# A nanobody against a Gemmatimonadota phosphatase domain

The surface this nanobody covers is mostly helical, with loop residues at its margins, and mixes charged side chains with aromatic and aliphatic ones. It belongs to a phosphotyrosine protein phosphatase I domain-containing protein from Gemmatimonadota.

Target sequence: MTGRPFRVLFLCTGNSARSQMAEALLNWKGKGRFEVESAGSRPADRVNPLAIEMLRQYDIPWRGRAPRGVDGLERQPWDFVITVCDRAKESCPIFPGQPMLAHWGMPDPAEVDGDEPTKRAAFRDAFLLISRRIDLLLALPLEKLERLALDARLQAIGEGRQRA

Starting nanobody: QVQLVESGGGLVQAGGSLRLSCAASGFTFRILDVWWYRQAPGKEREWVAAIQLDDGSTWYADSVKGRFTISRDNAKNTVYLQMNSLKPEDTAVYYCNVVGYSRGGSFKSYWGQGTQVTVSA

Backbone model:
């Protein structure tokens, strides 16, 4: 450790599902190494109950934070800014300090057509994908990699759905 | 080696019953849930039933609710899918999917190889 945690911001549109699960997962798995927040470009009224249920089912603590906008966060120093929603549907503000930007896009589990059990299955898939991507991030030697190499590794994480 | 073995498939007439098993062995970490999926010829894989092992909660797809029951035998490290009142549309390869949590903080997902269920009219 370099003595301070890496600061990571997860962004999506609503900050109600994918980014909430990503925030909770990296905060828990990266405890002591990372400080993680999330926000949305058009925050929803509440966190999706299925996102909360996935975190509970897999024993991931959730801080209970409501969806929020990017206002104020875009002026803070971030080491990583990671979008988890379709790039065509989100605007990403320009951040000072040139954080490492990556896109870890994935389907919106809340928009899957079907009954609640079908949506629950979609949320499980999203949770597991986010968890796998976070495991790959945590395996990187973040303090040793040059910026170009780190950028390539981060982009590659977002291009994979599941390893073997 | 980690192994998941599905069994109990076969040919049955409409209205009949089958009991599928998903037996897990070689796991060095805690198993958190077991989900059953199925895939019919020419269709995408679909979720059927799930059990969360910590509190015993279960969920079912609407297409099987009231006909299928998922249960577990902790002593045998096995999860069962009891399928009653079977219909021809239940014909598919049935797969179990297991997620566990390793001491290193990783969630690991494993799939069985599948067991064929064929329901004749």
């Amino acid at each position: 450790m370099t003595g301070r945690p890496f600061r990571v911001l997860f962004l999506c549109t609503g900050n109600s599902a994918r980014s909430q699960m990503a925030e909770a997962l990296l905060n828990w798995k990266g405890k002591g190494r990372f400080e993680v927040e999330s926000a949305g470009s058009r925050p929803a009224d509440r966190v999706n109950p299925l996102a909360i249920e996935m975190l509970r089912q897999y024993d991931i603590p959730w801080r209970g934070r409501a969806p929020r906008g990017v206002d104020g966060l875009e002026r803070q120093p971030w080491d990583f800014v990671i979008t988890v929603c379709d790039r065509a549907k989100e605007s990403c503000p320009i951040f000072p300090g040139q954080p490492m930007l990556a896109h870890w896009g994935m389907p919106d589990p809340a928009e899957v057509d079907g009954d609640e059990p079908t949506k629950r299955a979609a949320f499980r898939d999203a949770f597991l994908l986010i968890s796998r991507r976070i495991d790959l991030l945590l395996a990187l030697p973040l303090e040793k990699l040059e910026r170009l190499a780190l950028d390539a590794r981060l982009q590659a994480i977002g291009e994979g759905r599941q390893r073997a | 080696q980690v192994q998941l073995v599905e069994s109990g498939g076969g040919l049955v007439q409409a209205g009949g019953s089958l009991r599928l098993s998903c037996a897990a062995s070689g796991f060095t970490f805690r198993i958190l849930d077991v989900w059953w999926y199925r895939q019919a010829p020419g269709k995408e894989r679909e979720w059927v039933a799930a059990i969360q092992l910590d509190d015993g909660s279960t969920w079912y797809a609407d297409s099987v609710k009231g006909r299928f029951t998922i249960s577990r035998d902790n002593a045998k490290n096995t999860v069962y899918l009891q399928m009653n009142s079977l219909k021809p549309e239940d014909t598919a390869v049935y797969y179990c999917n297991v997620v566990g949590y390793s001491r290193g903080g990783s969630f690991k997902s494993y799939w069985g190889q599948g067991t064929q269920v064929t329901v004749s009219a």

The structures are computed, so every effect on binding is a prediction rather than a measurement. Numbering is sequential along each chain, with no antibody scheme. Each mutant is made from, and compared with, the best design so far, which I call the baseline.

## The surface around target Tyr58 and Arg124

In the Trp35Leu/Asn97Asp mutant, the binder's predicted hold on the target is far weaker. In the baseline, Trp35 of CDR1 lies against target Arg120, Ala121 and Arg124, while Asn97 of CDR3 hydrogen-bonds to Arg124. An aspartate looks reasonable beside arginine, but the mutant cannot be placed reliably. Losing the broad indole may be the cause, though the pair does not separate the two effects.

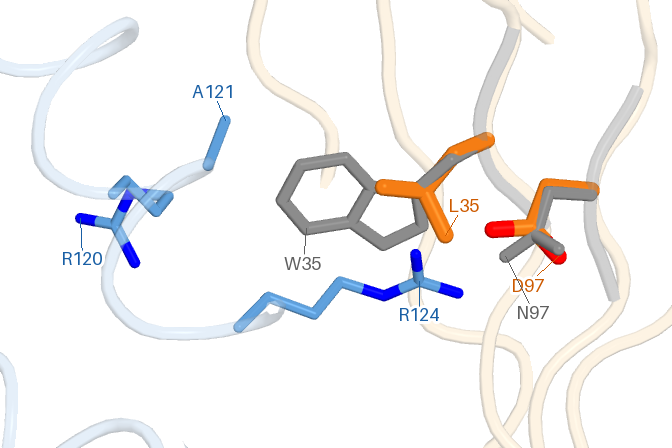
Trp35Leu/Asn97Asp on the baseline pose, with old side chains gray, new ones orange, and target Arg120, Ala121 and Arg124 blue. These views use one predicted model apiece and draw its polar contacts as dashes; the text counts only contacts that most of the models share.

The computed binding call for Leu32Phe/Asp55Ser is a large loss. Leu32 of CDR1 normally rests on target Tyr58, and Asp55 of CDR2 forms a salt bridge with target Arg56. No dependable pose emerges, and either a bulkier ring at Tyr58 or the missing charge could be responsible.

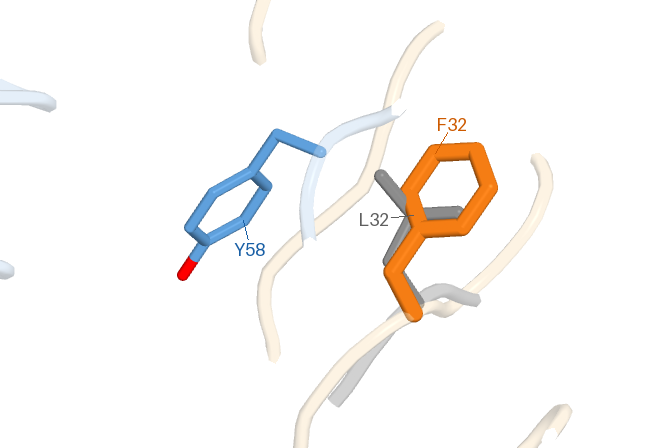
Leu32Phe laid onto the baseline pose beside target Tyr58.

Asp33Phe/Val99Leu yields a far looser binder in the prediction. Asp33 of CDR1 links two target residues, hydrogen-bonding to Tyr58 and pairing with the charge of Arg124, while Val99 of CDR3 sits against Tyr58 and Leu128. Phenylalanine can make neither polar interaction, which may explain why the mutant has no clear binding mode, although the larger leucine could contribute.

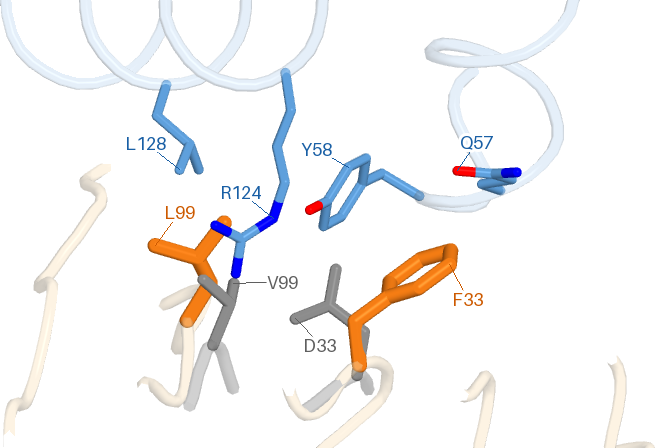
Asp33Phe/Val99Leu on the baseline pose, among target Gln57, Tyr58, Arg124 and Leu128.

## The CDR3 loop

With Ser106Leu, the modelled hold on the target is stronger, and this mutant becomes the baseline. Binder Ser106 hydrogen-bonds to target Asp135, whereas the leucine finds no lasting partner, and the pose shifts. Binder Tyr37 gains a hydrogen bond to target Asp125, Trp59 meets target Pro117, and Lys65 forms a salt bridge with target Asp115. In exchange, binder Trp35 leaves Arg120 and Phe107 leaves Ile60. I infer that the benefit comes from reseating the nanobody, since the new contacts all lie elsewhere.

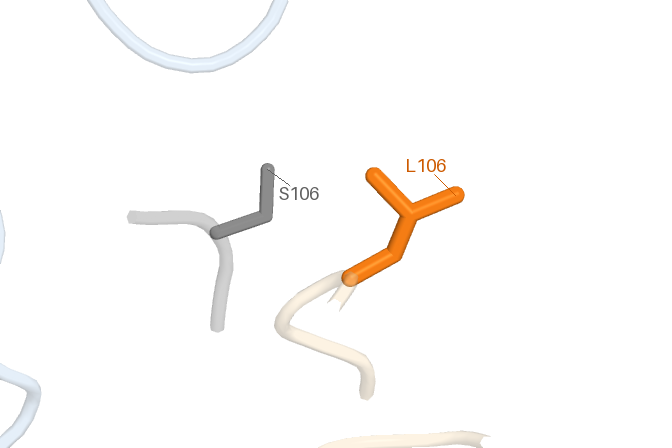
Ser106Leu with the old binder laid onto the new pose, and no target residue near enough to draw.

For Val99Trp, the predicted call is a large loss. The binder's valine lies against target Tyr58, and with tryptophan there the complex is no longer well defined. This single mutation suggests that the space suits a compact hydrophobic group and cannot take an indole.

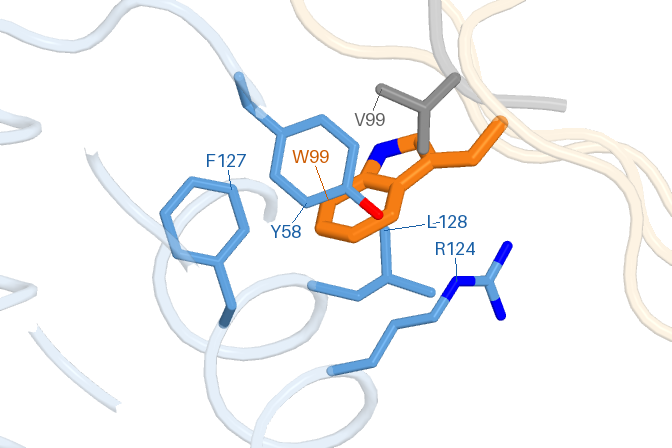
Val99Trp with target Tyr58, Arg124, Phe127 and Leu128.

## CDR1 and the helix bearing target Arg124

Trp35Tyr/Asn97Leu is expected to give a much looser binder. Baseline Trp35 covers target Ala121 and Arg124, and Asn97 hydrogen-bonds to that arginine. Tyrosine offers a smaller ring, and a leucine side chain cannot accept the bond. The mutant has no trustworthy pose, and either change might account for that.

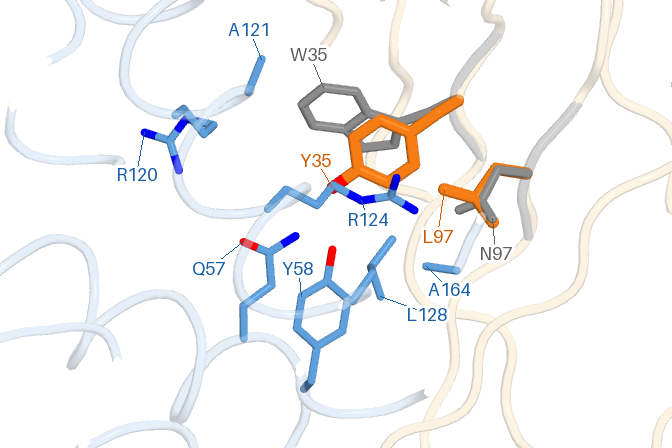
Trp35Tyr/Asn97Leu on the baseline pose, with target residues including Tyr58, Arg120, Ala121 and Arg124.

In the Trp35Met mutant, the computed hold is far weaker. Here binder position 35 changes alone, and that is enough to leave the docking uncertain. Methionine is hydrophobic but narrow and flexible, so target Ala121 and Arg124 probably need the wide, flat face that tryptophan presents.

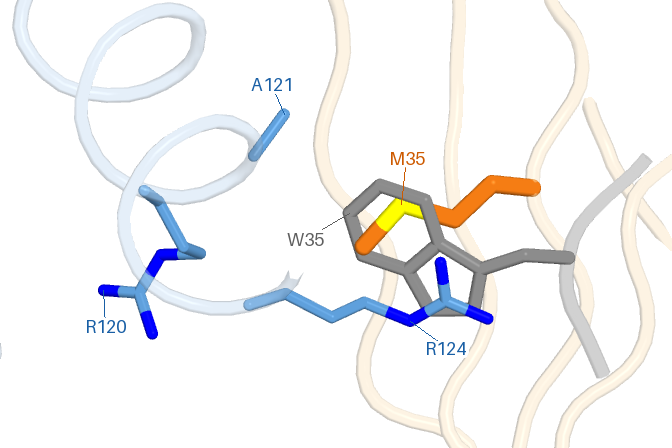
Trp35Met beside target Arg120, Ala121 and Arg124.

The prediction for Asp33Trp/Lys108His is a large loss of binding. In this baseline, Asp33 hydrogen-bonds to target Gln57 and Tyr58, leans on Tyr58 and keeps its salt bridge with Arg124. Binder Lys108 only grazes target Asp135. The mutant finds no convincing orientation, and I suspect position 33 because it has much more to lose.

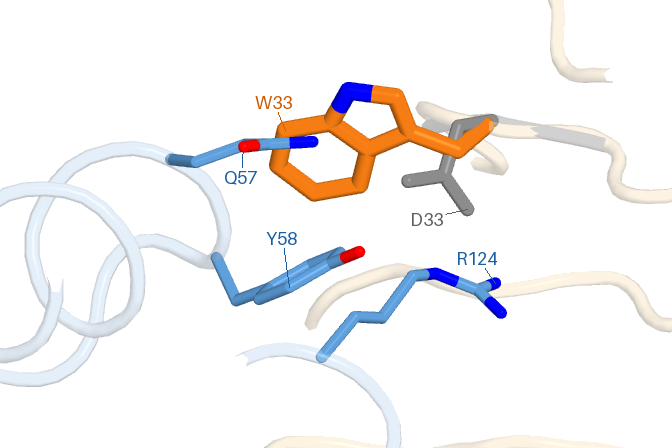
Asp33Trp on the baseline pose with target Gln57, Tyr58 and Arg124.

Asp33Arg, applied alone, yields a far looser predicted binder. It replaces the short acid serving target Gln57, Tyr58 and Arg124 with a long, positive side chain, and no reliable pose remains. Repulsion from Arg124 is plausible, on top of the lost salt bridge and the added bulk.

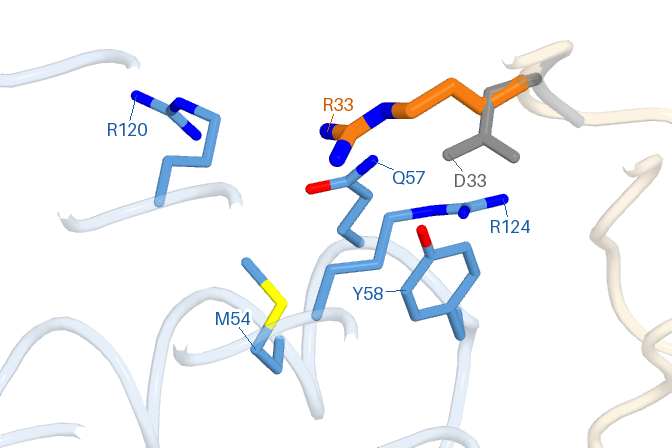
Asp33Arg on the baseline pose near target Met54, Gln57, Tyr58, Arg120 and Arg124.

## Around target Gln57, Tyr58 and Asp59

In the Tyr101Asn/Ser109Leu mutant, the predicted hold is weaker. Binder Asn101 keeps the tyrosine's hydrogen bond to target Asp59, and Leu109 settles on target Leu128, which the serine only brushes. Elsewhere, binder Phe107 regains target Ile60, while Asp33 loses its hydrogen bond to Gln57. That loss may matter, but with packing gained as well, the contacts do not clearly explain the result.

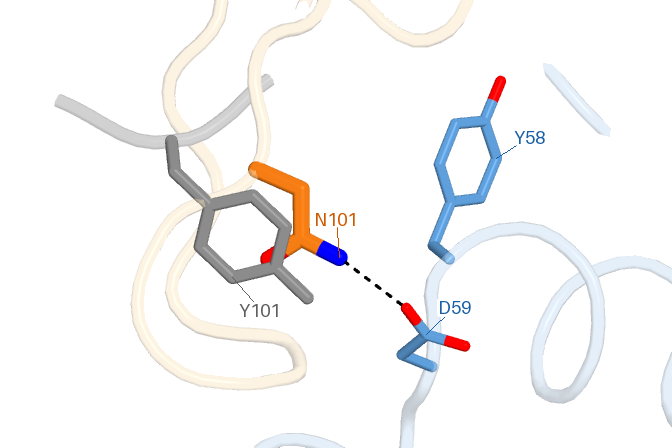
Tyr101Asn beside target Tyr58 and Asp59.

The computed call for Leu32Asp/Asp33Ser is a large loss. The binder gives up Leu32's nonpolar contact with target Tyr58 and the carboxylate that engages Gln57, Tyr58 and Arg124, and its placement becomes uncertain. An acid one position earlier apparently cannot stand in for the original arrangement.

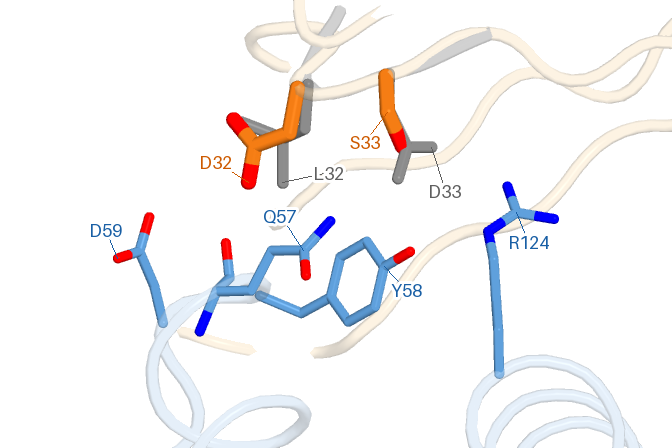
Leu32Asp/Asp33Ser on the baseline pose with target Gln57, Tyr58, Asp59 and Arg124.

Gln52Asn/Phe107Leu yields a tighter binder in the model, and both mutations join Ser106Leu in the baseline. Binder residue 52 hardly reaches target Gln57 in either form. Leu107 keeps the backbone hydrogen bond to target Lys29 and the contact with Tyr58, but lacks the phenylalanine's packing against Lys29 and Phe127. Meanwhile, binder Trp35 recovers target Arg120. Smaller side chains may let the interface settle better, but neither mutation can take the credit alone.

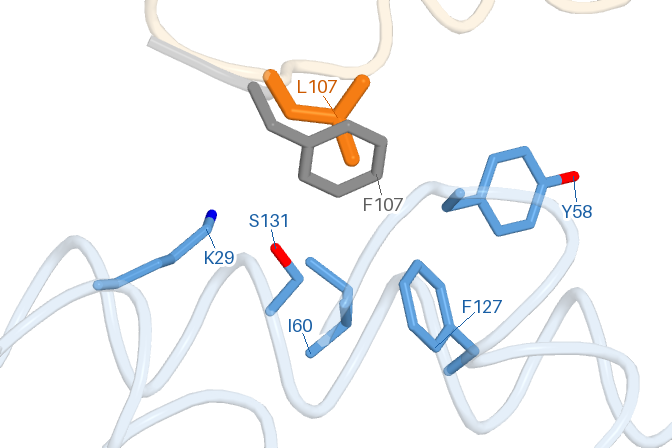
Phe107Leu among target Lys29, Tyr58, Ile60, Phe127 and Ser131.

With Asp33Ile/Val99Tyr, the expected hold is far weaker. Isoleucine cannot reproduce the aspartate's polar bonds to target Gln57, Tyr58 and Arg124, and tyrosine puts a large ring where valine fits against Tyr58 and Leu128. The lack of a settled pose agrees with the single mutants at both positions.

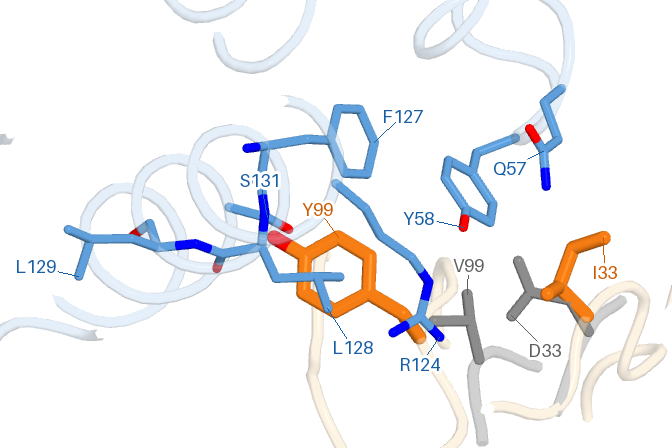
Asp33Ile/Val99Tyr on the baseline pose, with target residues including Gln57, Tyr58, Arg124 and Leu128.

For Leu32Phe/Asp33Tyr, the binding prediction is a large loss. Both original residues touch target Tyr58, and Asp33 also bonds to Gln57 and Arg124. Two aromatic rings may crowd this spot while leaving the arginine without its counter-charge, though there is no credible pose in which to check.

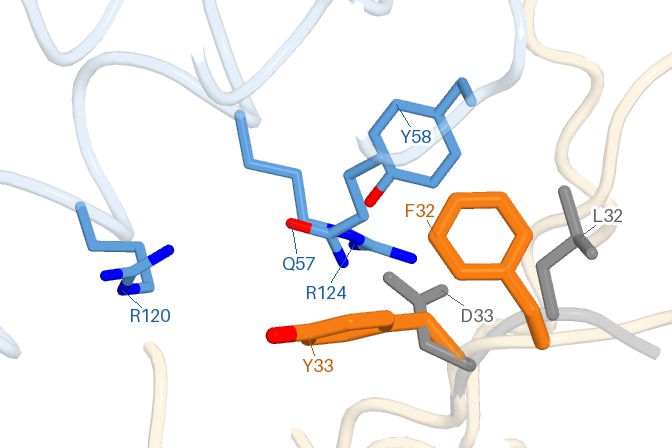
Leu32Phe/Asp33Tyr on the baseline pose with target Gln57, Tyr58, Arg120 and Arg124.

Arg30Leu/Tyr101Trp is predicted to produce a far looser binder. Arg30 of CDR1 forms a salt bridge with target Asp59, and leucine makes no persistent contact in its place. Binder Trp101 skims target Tyr58 and Asp59, as the tyrosine does in this baseline, and adds only a glancing touch on Trp28. The lost charge pair is the most visible explanation, but it is not tested alone.

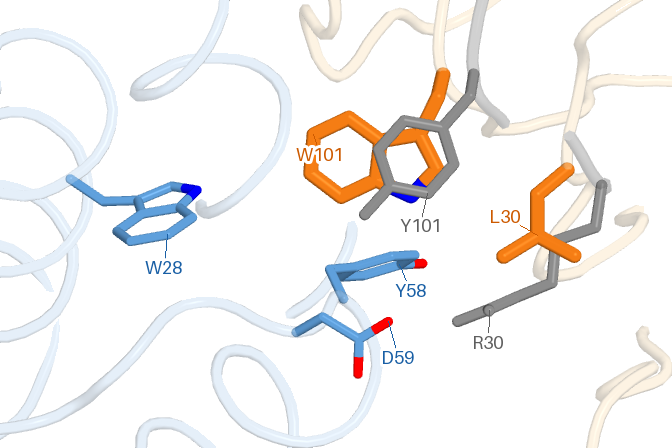
Arg30Leu/Tyr101Trp near target Trp28, Tyr58 and Asp59.

In the Asp33Asn/Leu107Phe mutant, the modelled hold is far weaker. Baseline Leu107 contacts target Lys29 and Tyr58, as phenylalanine does in earlier designs, yet this mutant cannot be docked with confidence. Suspicion therefore falls on Asn33, which has aspartate's shape and can hydrogen-bond but cannot form the salt bridge to target Arg124. The charge itself probably matters, although the reversion at 107 may share the cost.

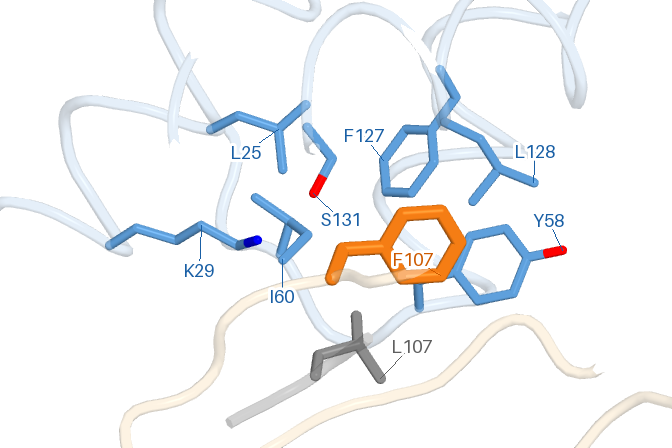
Leu107Phe on the baseline pose, with target residues including Lys29, Tyr58, Ile60 and Phe127.

## The edge at target Leu128

The predicted call for Ser109Ile is essentially no change, so the baseline keeps its serine. Binder Ser109 by now rests against target Leu128, and isoleucine does the same. Binder Val99 loses its own contact with Leu128 and Trp35 loses Arg120, which may offset whatever the larger hydrophobic group offers.

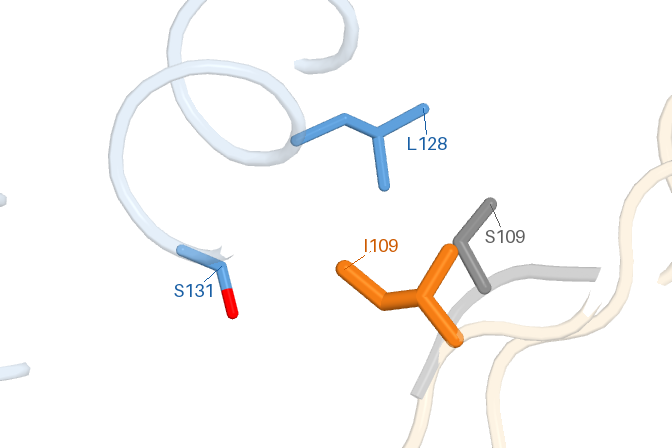
Ser109Ile beside target Leu128 and Ser131.

Asp54Gly/Ser109Asp yields a tighter predicted binder, and both mutations are kept. Position 54 in CDR2 has no stable contact before or after, and Asp109 lies against target Leu128 as the serine does. The contacts do not explain this gain or show which mutation supplies it.

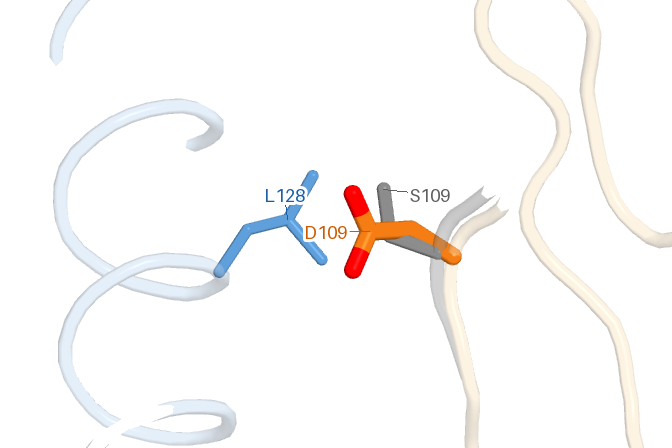
Ser109Asp beside target Leu128.

## The whole interface

The best design carries Gln52Asn/Asp54Gly/Ser106Leu/Phe107Leu/Ser109Asp. It is predicted to bind far better than the starting nanobody, and its interface is modelled with confidence.

Final sequence: QVQLVESGGGLVQAGGSLRLSCAASGFTFRILDVWWYRQAPGKEREWVAAINLGDGSTWYADSVKGRFTISRDNAKNTVYLQMNSLKPEDTAVYYCNVVGYSRGGLLKDYWGQGTQVTVSA

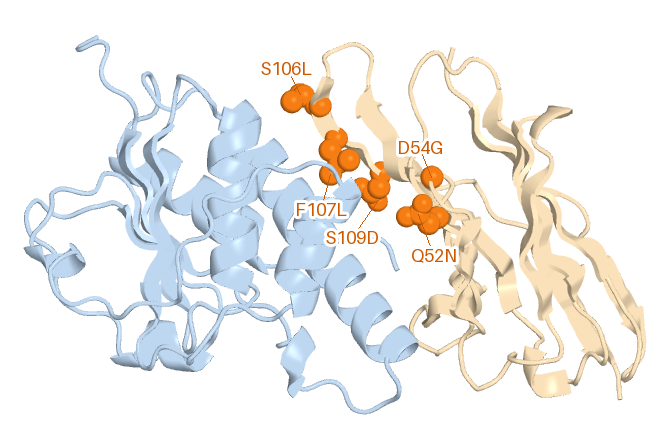
The final complex, with the target pale blue, the binder pale orange and side chains that differ from the start as orange spheres.

The predictions favor a binder built around target Tyr58 and Arg124. That means a short acid at binder position 33 to engage both, a broad tryptophan at 35 over Arg120, Ala121 and Arg124, and a compact valine at 99 against Tyr58 and Leu128. A single mutant supports each of these. Paired mutants give less direct support for an aliphatic Leu32 on Tyr58, a hydrogen-bonding Asn97 at Arg124 and a positive Arg30 opposite Asp59. Binder Tyr37, Trp47 and Trp59 extend the interface along the target helix from Pro117 to Asp125, but no mutant tests them.

The favored changes lie in CDR2 and the later part of CDR3. Leucine serves at 107, where it ends up against target Tyr58 and Phe127 with its backbone bonded to Lys29, and Ser106's hydrogen bond is dispensable. Added hydrophobic bulk at 109 shows no predicted benefit. Above all, the predictions argue against removing or reversing the charge at 33, shrinking the aromatic face at 35, or forcing a large ring into position 99.